Interviewer: The target is the bacterial phosphohistidine phosphatase SixA: MRELYLLRHAKSSWDDPALADHDRPLSGRGERAAPLMGRYMAEQGLFPDHVLVSPARRTRRTWKLLASELGQGYSEAEFHDDIYNASADRLLTLLRQVPDDVARVLLVGHNPGLEDLASSLADEDSDADAAARMREKYPTAALACFEVQEQWSALDHGTACLTRFVVPRALEMDAE

The starting nanobody is: EVQLVESGGGLVQAGGSLRLSCVASGITLGKKPLAWYRQPPGNERDWVATIDGVETYYADSVKGRFTVSRDNAKNTLYLQMNSLEPEDTATYYCWDQKDEIWGQGTLVTVSS

Here is the predicted structure of the unmutated complex.
């Protein structure tokens, strides 16, 4: 059985309007949310063995902060230009090319393509509350976790079971 | 009070042209990334084109036929659509990436 983790980059900063979008850094809130999501993944045993990241500054920084909490190196990710502001169809094409022996894929990308992909993948056996929350809003640093029963090449509309949808705000409210 | 309103959709024959407009109110479009998306009937939303500053990007399916532009004096994003095909039939939405705001959509129907 295969697992797919779809992570939207953490919140970016718009403090410098002269920056090109590709170069925008994380905001202070984004810098805090990314490691929080990484700690959650580590605590839940969600350790990817194949990581695909958009080369934008915000997605690279999100991964760097996440990887530190997972005990993984920054350079363990593959950086693909194809993920930057990609449509759901482009993301799906990329995921279908993952080798079949890969068990756990993390993709760090952008809305609306990421949320459109996640919504499309969710099957009828998906957790109903998670699916409803995901379709309502896919905020920055949100994580969708899917079980994928078939080969990566067979990934398509309605072929994955959404098991979790986690947002950083929910984890902040649970902290003691 | 913050709105993006698309217009310019309608029925057009294959090979025809349309220009869509997306007028912003309550915000300034400026140089921030703006995009067009479309949702064909019964299908998922697809990316069409993005303008970021002066740079433009296009989906392969529309490259060479569609042109995205903006007019900051009118606070308006445009999509010029030429050589329209029946597969271009969709509701077209504008998207403000920074503010994460969608327009209400405008329907384009391309008949054979």
């Amino acid at each position: 059985m295969r697992e797919l983790y779809l992570l939207r980059h953490a919140k970016s900063s718009w403090d410098d309007p002269a920056l090109a979008d590709h170069d925008r850094p994380l905001s202070g809130r984004g810098e805090r949310a990314a490691p929080l999501m990484g700690r959650y993944m580590a605590e839940q045993g969600l350790f990817p063995d194949h990581v695909l990241v958009s080369p934008a500054r915000r997605t690279r920084r999100t991964w760097k902060l996440l990887a530190s909490e997972l005990g993984q190196g920054y350079s363990e990710a593959e950086f693909h230009d194809d993920i930057y502001n990609a449509s759901a169809d482009r993301l799906l094409t990329l995921l279908r090319q993952v080798p079949d022996d890969v068990a756990r894929v993390l993709l760090v990308g952008h809305n609306p393509g990421l949320e459109d992909l996640a919504s499309s993948l969710a099957d009828e056996d998906s957790d109903a509350d998670a699916a409803a929350r995901m379709r309502e809003k896919y905020p920055t640093a949100a994580l969708a976790c899917f079980e994928v029963q078939e080969q990566w090449s067979a990934l398509d509309h309605g072929t994955a079971c959404l098991t979790r949808f986690v947002v950083p705000r929910a984890l902040e409210m649970d902290a003691e | 009070e913050v709105q993006l309103v698309e217009s310019g959709g309608g029925l057009v024959q294959a090979g025809g042209s349309l220009r869509l407009s997306c007028v912003a109110s309550g915000i300034t479009l400026g140089k921030k990334p703006l995009a067009w998306y479309r949702q064909p009937p019964g299908n998922e939303r697809d990316w069409v084109a993005t303008i970021d500053g002066v740079e433009t990007y296009y989906a392969d399916s529309v490259k060479g036929r569609f042109t995205v532009s903006r007019d900051n004096a009118k606070n308006t994003l445009y999509l010029q659509m030429n050589s329209l095909e029946p597969e271009d039939t969709a509701t077209y939405y504008c998207w403000d990436q920074k503010d994460e705001i969608w327009g209400q959509g405008t329907l384009v129907t391309v008949s054979s």

Designer: Every structure and binding outcome here is a computed prediction, with no affinity measurement behind it.

Interviewer: Numbering sequentially along each chain, take D52Y in the binder's CDR2 loop. The starting design has no reliable pose, so D52 has no known partner. Does the nanobody bind better with this change?

Designer: No, it is predicted to bind about the same. The mutant cannot be placed with confidence either, and the starting design remains the parent sequence.

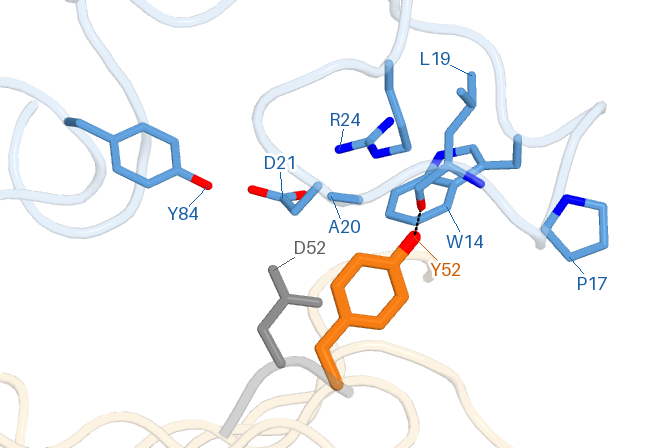
Binder change D52Y, with the old side chain in gray, the new one in orange, and target residues including A20, D21 and R24 in blue. Dashes in these pictures mark polar contacts in a single prediction; the discussion ignores those that don't recur across predictions.

Interviewer: I'm tempted to drop K98H, in CDR3, where the lysine's contacts are also unknown. Would that mean missing a better binder?

Designer: No, drop it; predicted binding declines. Histidine is shorter and mostly uncharged, but without a dependable pose I can't say which difference matters.

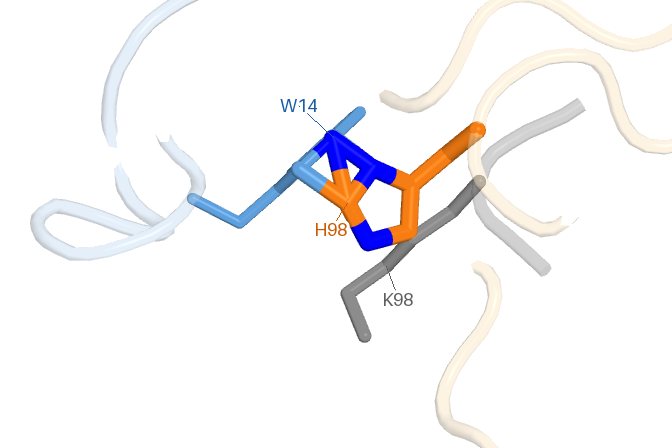
Binder change K98H, with target W14.

Interviewer: Back at binder D52, still without an assigned partner, how would D52E change the interaction?

Designer: It likely wouldn't change it. Glutamate keeps the negative charge and adds a methylene, and the modelled placement stays uncertain.

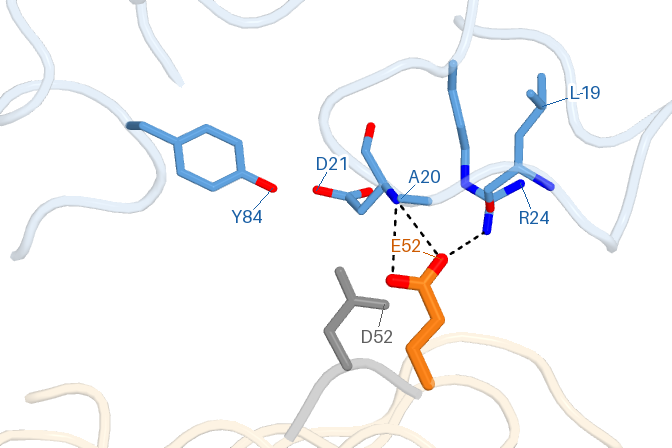
Binder change D52E, with target L19, A20, D21, R24 and Y84.

Interviewer: E100 in CDR3 has no defined contacts either. Estimate whether E100I improves, impairs or maintains binding.

Designer: It is predicted to impair it. An acid gives way to a branched hydrocarbon, but no trustworthy pose emerges to explain the loss.

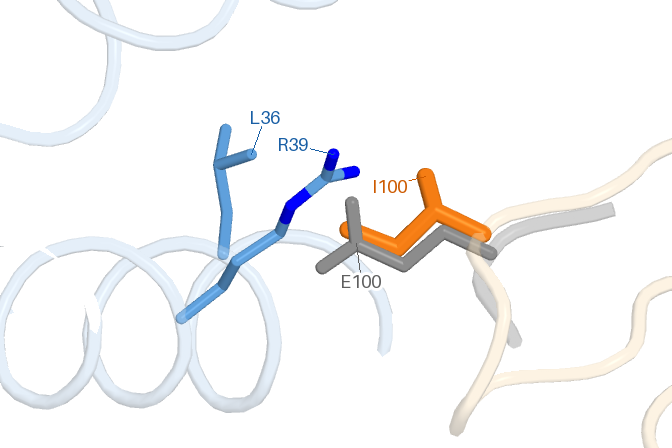
Binder change E100I, with target L36 and R39 and the old binder laid onto the new pose.

Interviewer: Does the nanobody bind better with K98F, which puts a phenyl ring in place of that unplaced CDR3 lysine?

Designer: No, the prediction is worse, and the pose is still unresolved. Both rings tried here do worse than lysine, which suggests that its charge or flexibility is useful.

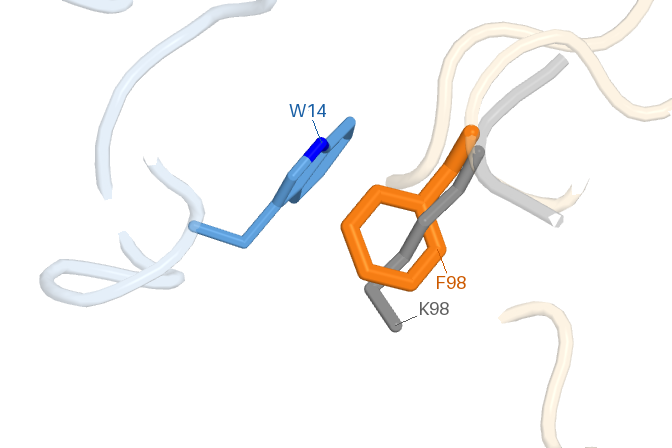
Binder change K98F, with target W14.

Interviewer: Next door in CDR3, Q97 also lacks known partners. Would I miss a better binder by dropping Q97M?

Designer: Yes, keep it; predicted binding is far better. The nanobody now takes a definite pose, with M97 lightly touching target D21, R58 and N85. Methionine is about as long as glutamine but has no amide to strip of water, so it may settle against the surface more easily. Such faint contacts only partly explain so large a gain. Q97M joins the parent sequence.

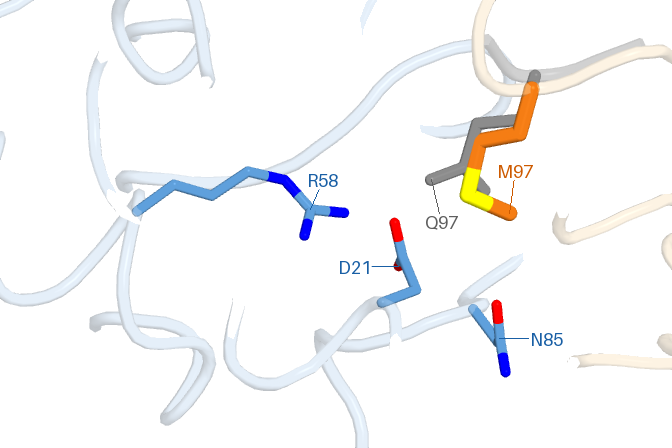
Binder change Q97M, with target D21, R58 and N85.

Interviewer: In that pose, W95 of CDR3 rests against target P112. How would W95F change the interaction?

Designer: It is expected to weaken it. F95 holds no steady contact, and binder E44 now lies near target D89, a like charge. Aromatic faces stack well on proline, and the smaller ring probably falls short of it. W95 stays.

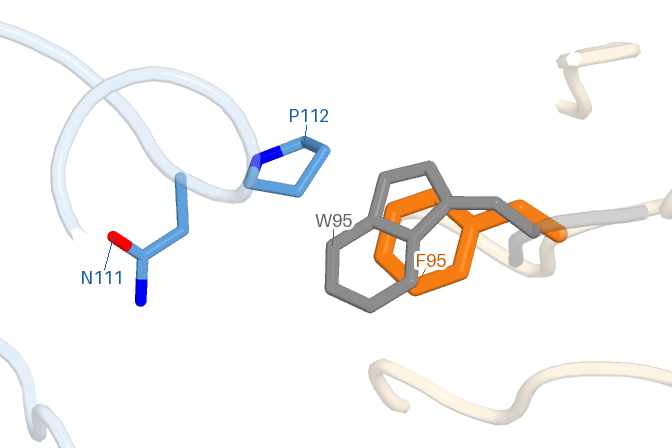
Binder change W95F, with target N111 and P112.

Interviewer: Binder D52 now sits against target D21 and hydrogen bonds to its backbone. What is your estimate for D52W?

Designer: It likely impairs binding severely, and the predicted pose becomes uncertain again. Tryptophan cannot accept a hydrogen bond as a carboxylate does, and may be too bulky for this arrangement.

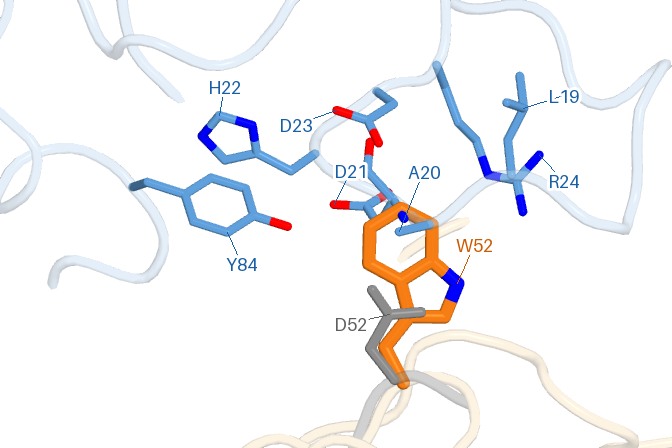
Binder change D52W, laid onto the earlier design's pose, with target residues including A20, D21 and R24.

Interviewer: E55 in CDR2 makes no lasting contact with the target. Does the nanobody bind better with E55Q?

Designer: Yes, it is predicted to bind better. Q55 makes no lasting contact either, so direct contacts don't explain it. Removing a negative charge may ease the approach to a target site with several acidic residues. The parent sequence now carries Q97M+E55Q.

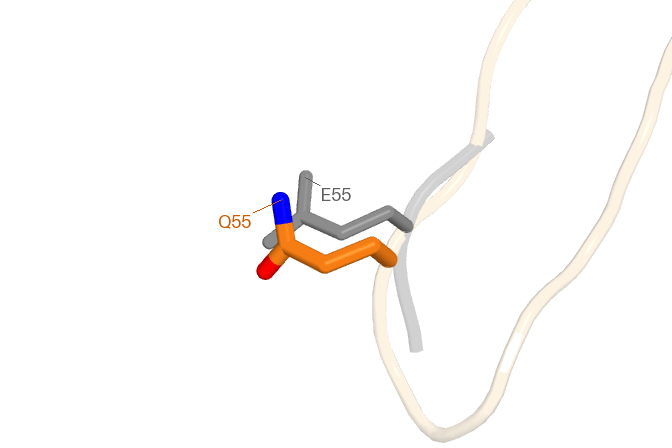
Binder change E55Q, with no target residue near enough to draw.

Interviewer: Y57, also in CDR2, has no steady partner. If I drop Y57L from the panel, do I miss a better binder?

Designer: Yes, keep it; computed binding is far better. L57 grazes target Y84 and N85, and binder V54 now packs against target A20. The smaller side chain may let the loop seat more closely, so part of the benefit could come through a neighbor. The parent sequence becomes Q97M+E55Q+Y57L.

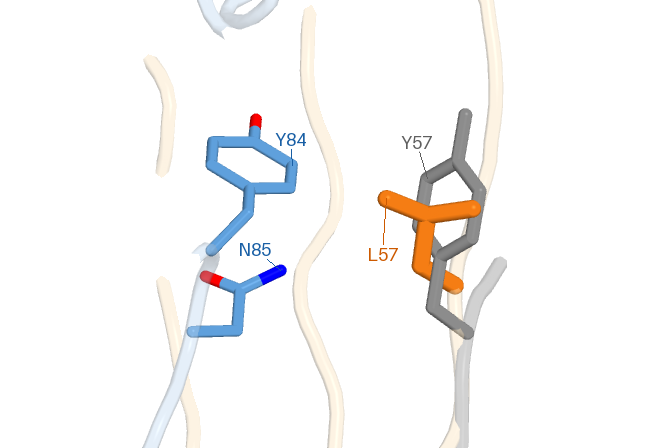
Binder change Y57L, with target Y84 and N85.

Interviewer: Given that leucine's light touch on target Y84 and N85, how would L57I change the interaction?

Designer: Predicted binding is about the same. I57 brushes the same pair. Binder E44 gains a hydrogen bond to the backbone of target D89 and binder R45 meets target P112, while binder P33 leaves target D21. These shifts may offset one another, and either isomer seems to fit. L57 stays.

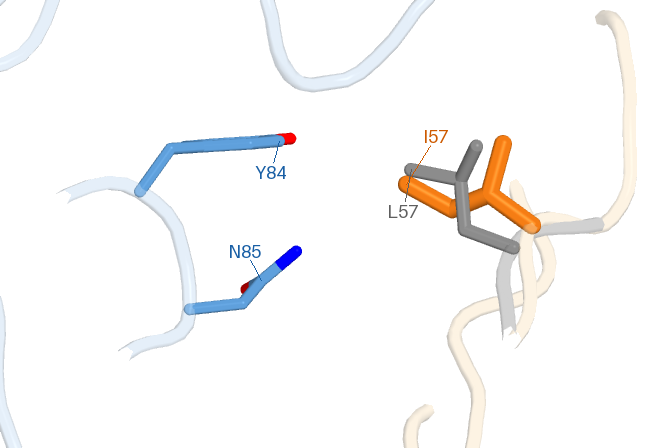
Binder change L57I, with target Y84 and N85.

Interviewer: Binder W95 now lies against both N111 and P112 of the target. Estimate whether W95T improves, impairs or maintains binding.

Designer: It is predicted to impair it greatly. T95 has no stable contact, and binder P33 loses target D21, although binder R45 picks up target P112. With phenylalanine also doing worse, I infer that this patch needs the breadth and reach of an indole.

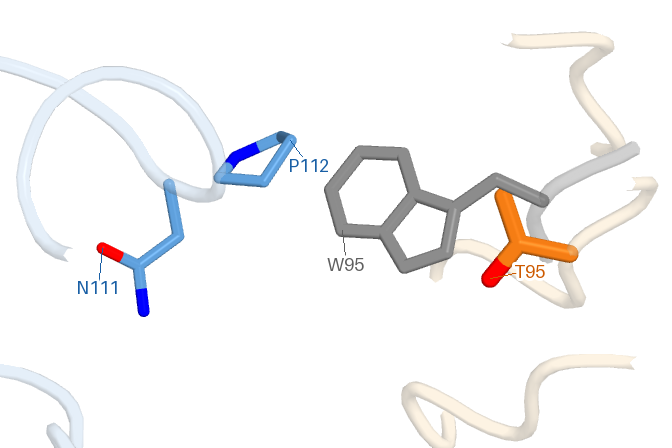
Binder change W95T, with target N111 and P112.

Interviewer: V54 in CDR2 nestles against target L19 and A20. Does the nanobody bind better with V54F?

Designer: No, modelled binding is far worse. F54 keeps no steady hold on the target. Compact valine seems to match this stretch of target loop, while a ring probably cannot fit in the same place. Extra hydrophobic area helps only if it can be buried.

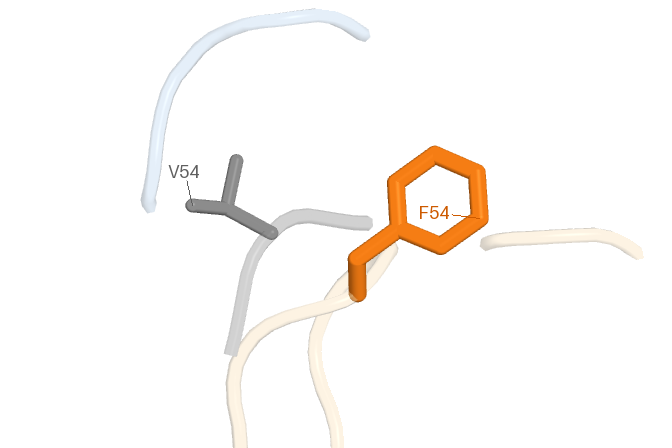
Binder change V54F, with the old binder laid onto the new pose and no target residue near enough to draw.

Interviewer: Binder D52 now touches target A20 as well as D21, and keeps its hydrogen bond to the D21 backbone. Would dropping D52F mean missing a better binder?

Designer: No, drop it; predicted binding falls sharply. F52 lies against target W14, P17 and R24, and binder Q55 gains hydrogen bonds to the backbones of target P17 and L19. But the aspartate's hydrogen bond is gone, as is the packing of binder P33 on target D21 and binder V54 on target A20. The new contacts apparently don't make up for the old arrangement.

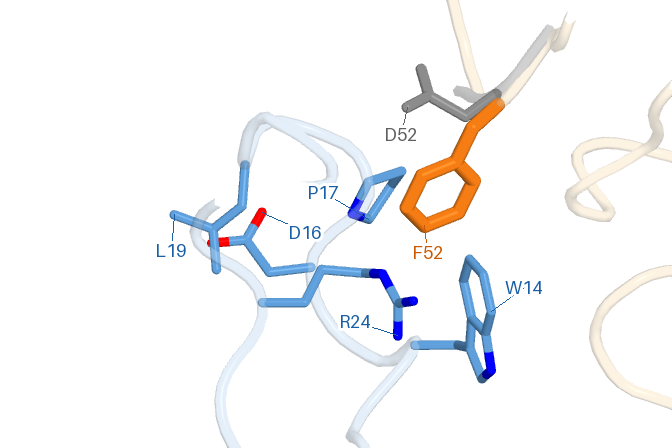
Binder change D52F, with target residues including W14, P17 and R24 and the old binder laid onto the new pose.

Interviewer: Starting from the same aspartate contacts with target A20 and D21, how would D52I change the interaction?

Designer: It is expected to weaken it greatly. I52 still touches target D21, but without the hydrogen bond. Binder P33 and V54 again lose target D21 and A20, while binder R45 gains target P112. Since even this smaller hydrophobe does badly, the hydrogen bond probably matters beyond size alone. Tyrosine and glutamate make little difference only in the starting design, which has no settled pose to disturb.

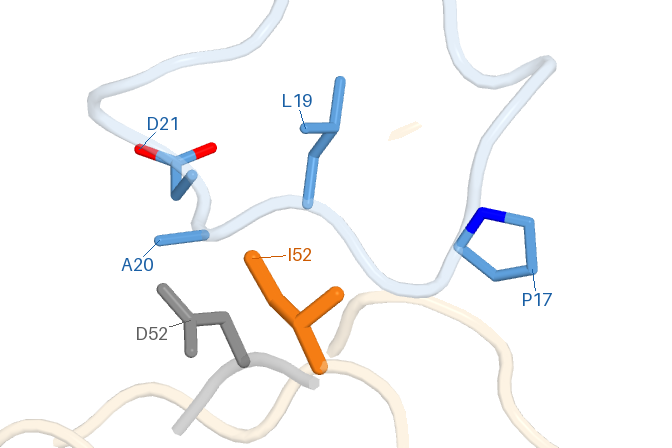
Binder change D52I, with target P17, L19, A20 and D21.

Interviewer: Binder Q55 just reaches target A20 in the parent sequence. Does Q55Y improve, impair or maintain binding, by your estimate?

Designer: The prediction is a large loss. Y55 finds no steady partner, and binder V54 comes off target A20. Being uncharged is evidently not enough here; the bulky ring may shift the loop away from its seat.

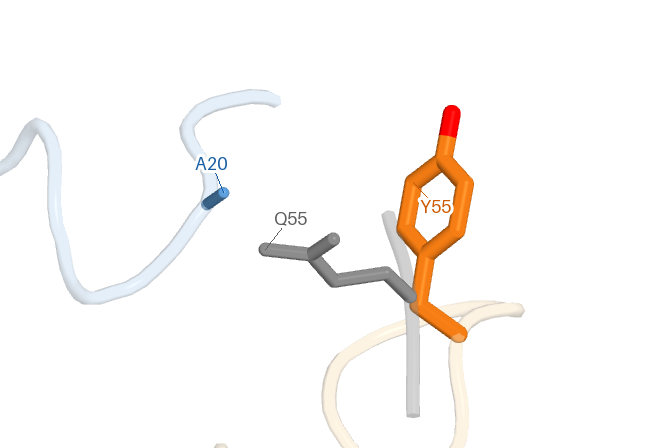
Binder change Q55Y, with target A20.

Interviewer: K31 in CDR1 skims target P17. Does the nanobody bind better with K31R?

Designer: No, it is predicted to bind about the same. R31 skims target P17 and A18. Both side chains are long and positive, and such glancing contacts probably contribute little. K31 stays.

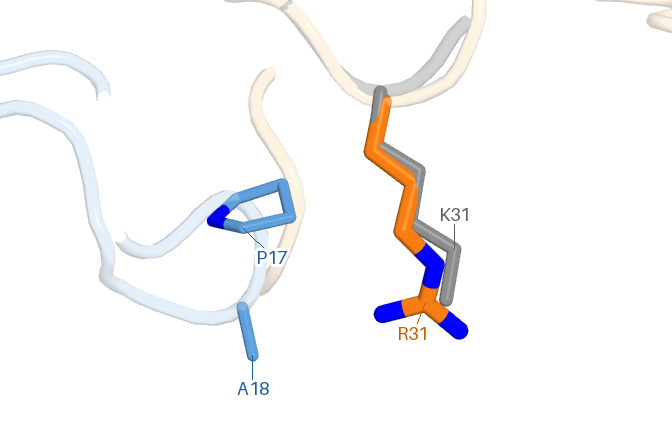
Binder change K31R, with target P17 and A18.

Interviewer: Which design comes out best overall?

Designer: Q97M+E55Q+Y57L, which has a confidently modelled interface and is predicted to bind far better than the start: EVQLVESGGGLVQAGGSLRLSCVASGITLGKKPLAWYRQPPGNERDWVATIDGVQTLYADSVKGRFTVSRDNAKNTLYLQMNSLEPEDTATYYCWDMKDEIWGQGTLVTVSS

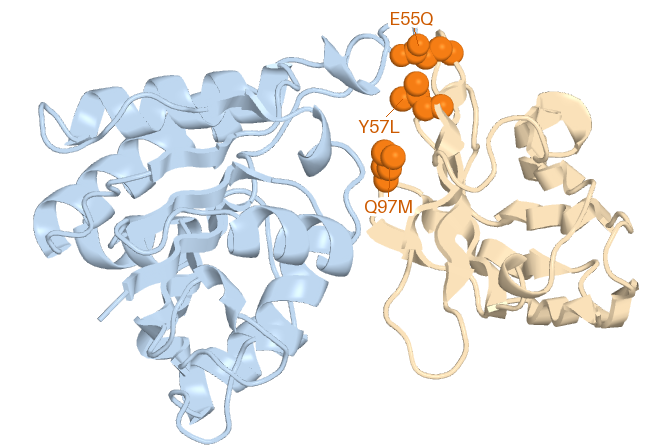
The whole final complex, with the target in pale blue, the binder in pale orange, and side chains that differ from the start as orange spheres.

Interviewer: What does this target want from a binder?

Designer: The predictions favor a compact CDR2 against the target's L19 to D21 stretch. That means aspartate at binder position 52 for the backbone hydrogen bond, small hydrophobic valine at 54, neutral glutamine at 55, and leucine or isoleucine at 57.

In CDR3 they favor tryptophan at 95, against target N111 and P112, and methionine at 97, which in the final model joins binder P33 on target W14 and D21. There, binder K98 also lies against target W14, and binder E100 forms a salt bridge with target R8. Both look worth keeping, though the evidence from replacing them comes from designs without a reliable pose.

The framework takes part too, although no mutant tests it. Binder Y37 and W102 meet target P112, binder W47 meets target N85, and binder R45 pairs with target D116. Binder E44 and D46 sit near the like charges of target D116 and D89, respectively.

The predictions argue against shrinking binder W95, restoring the acid at 55, giving up the hydrogen bond at 52, or putting aromatic rings at 52, 54, 55 or 57 once CDR2 is seated.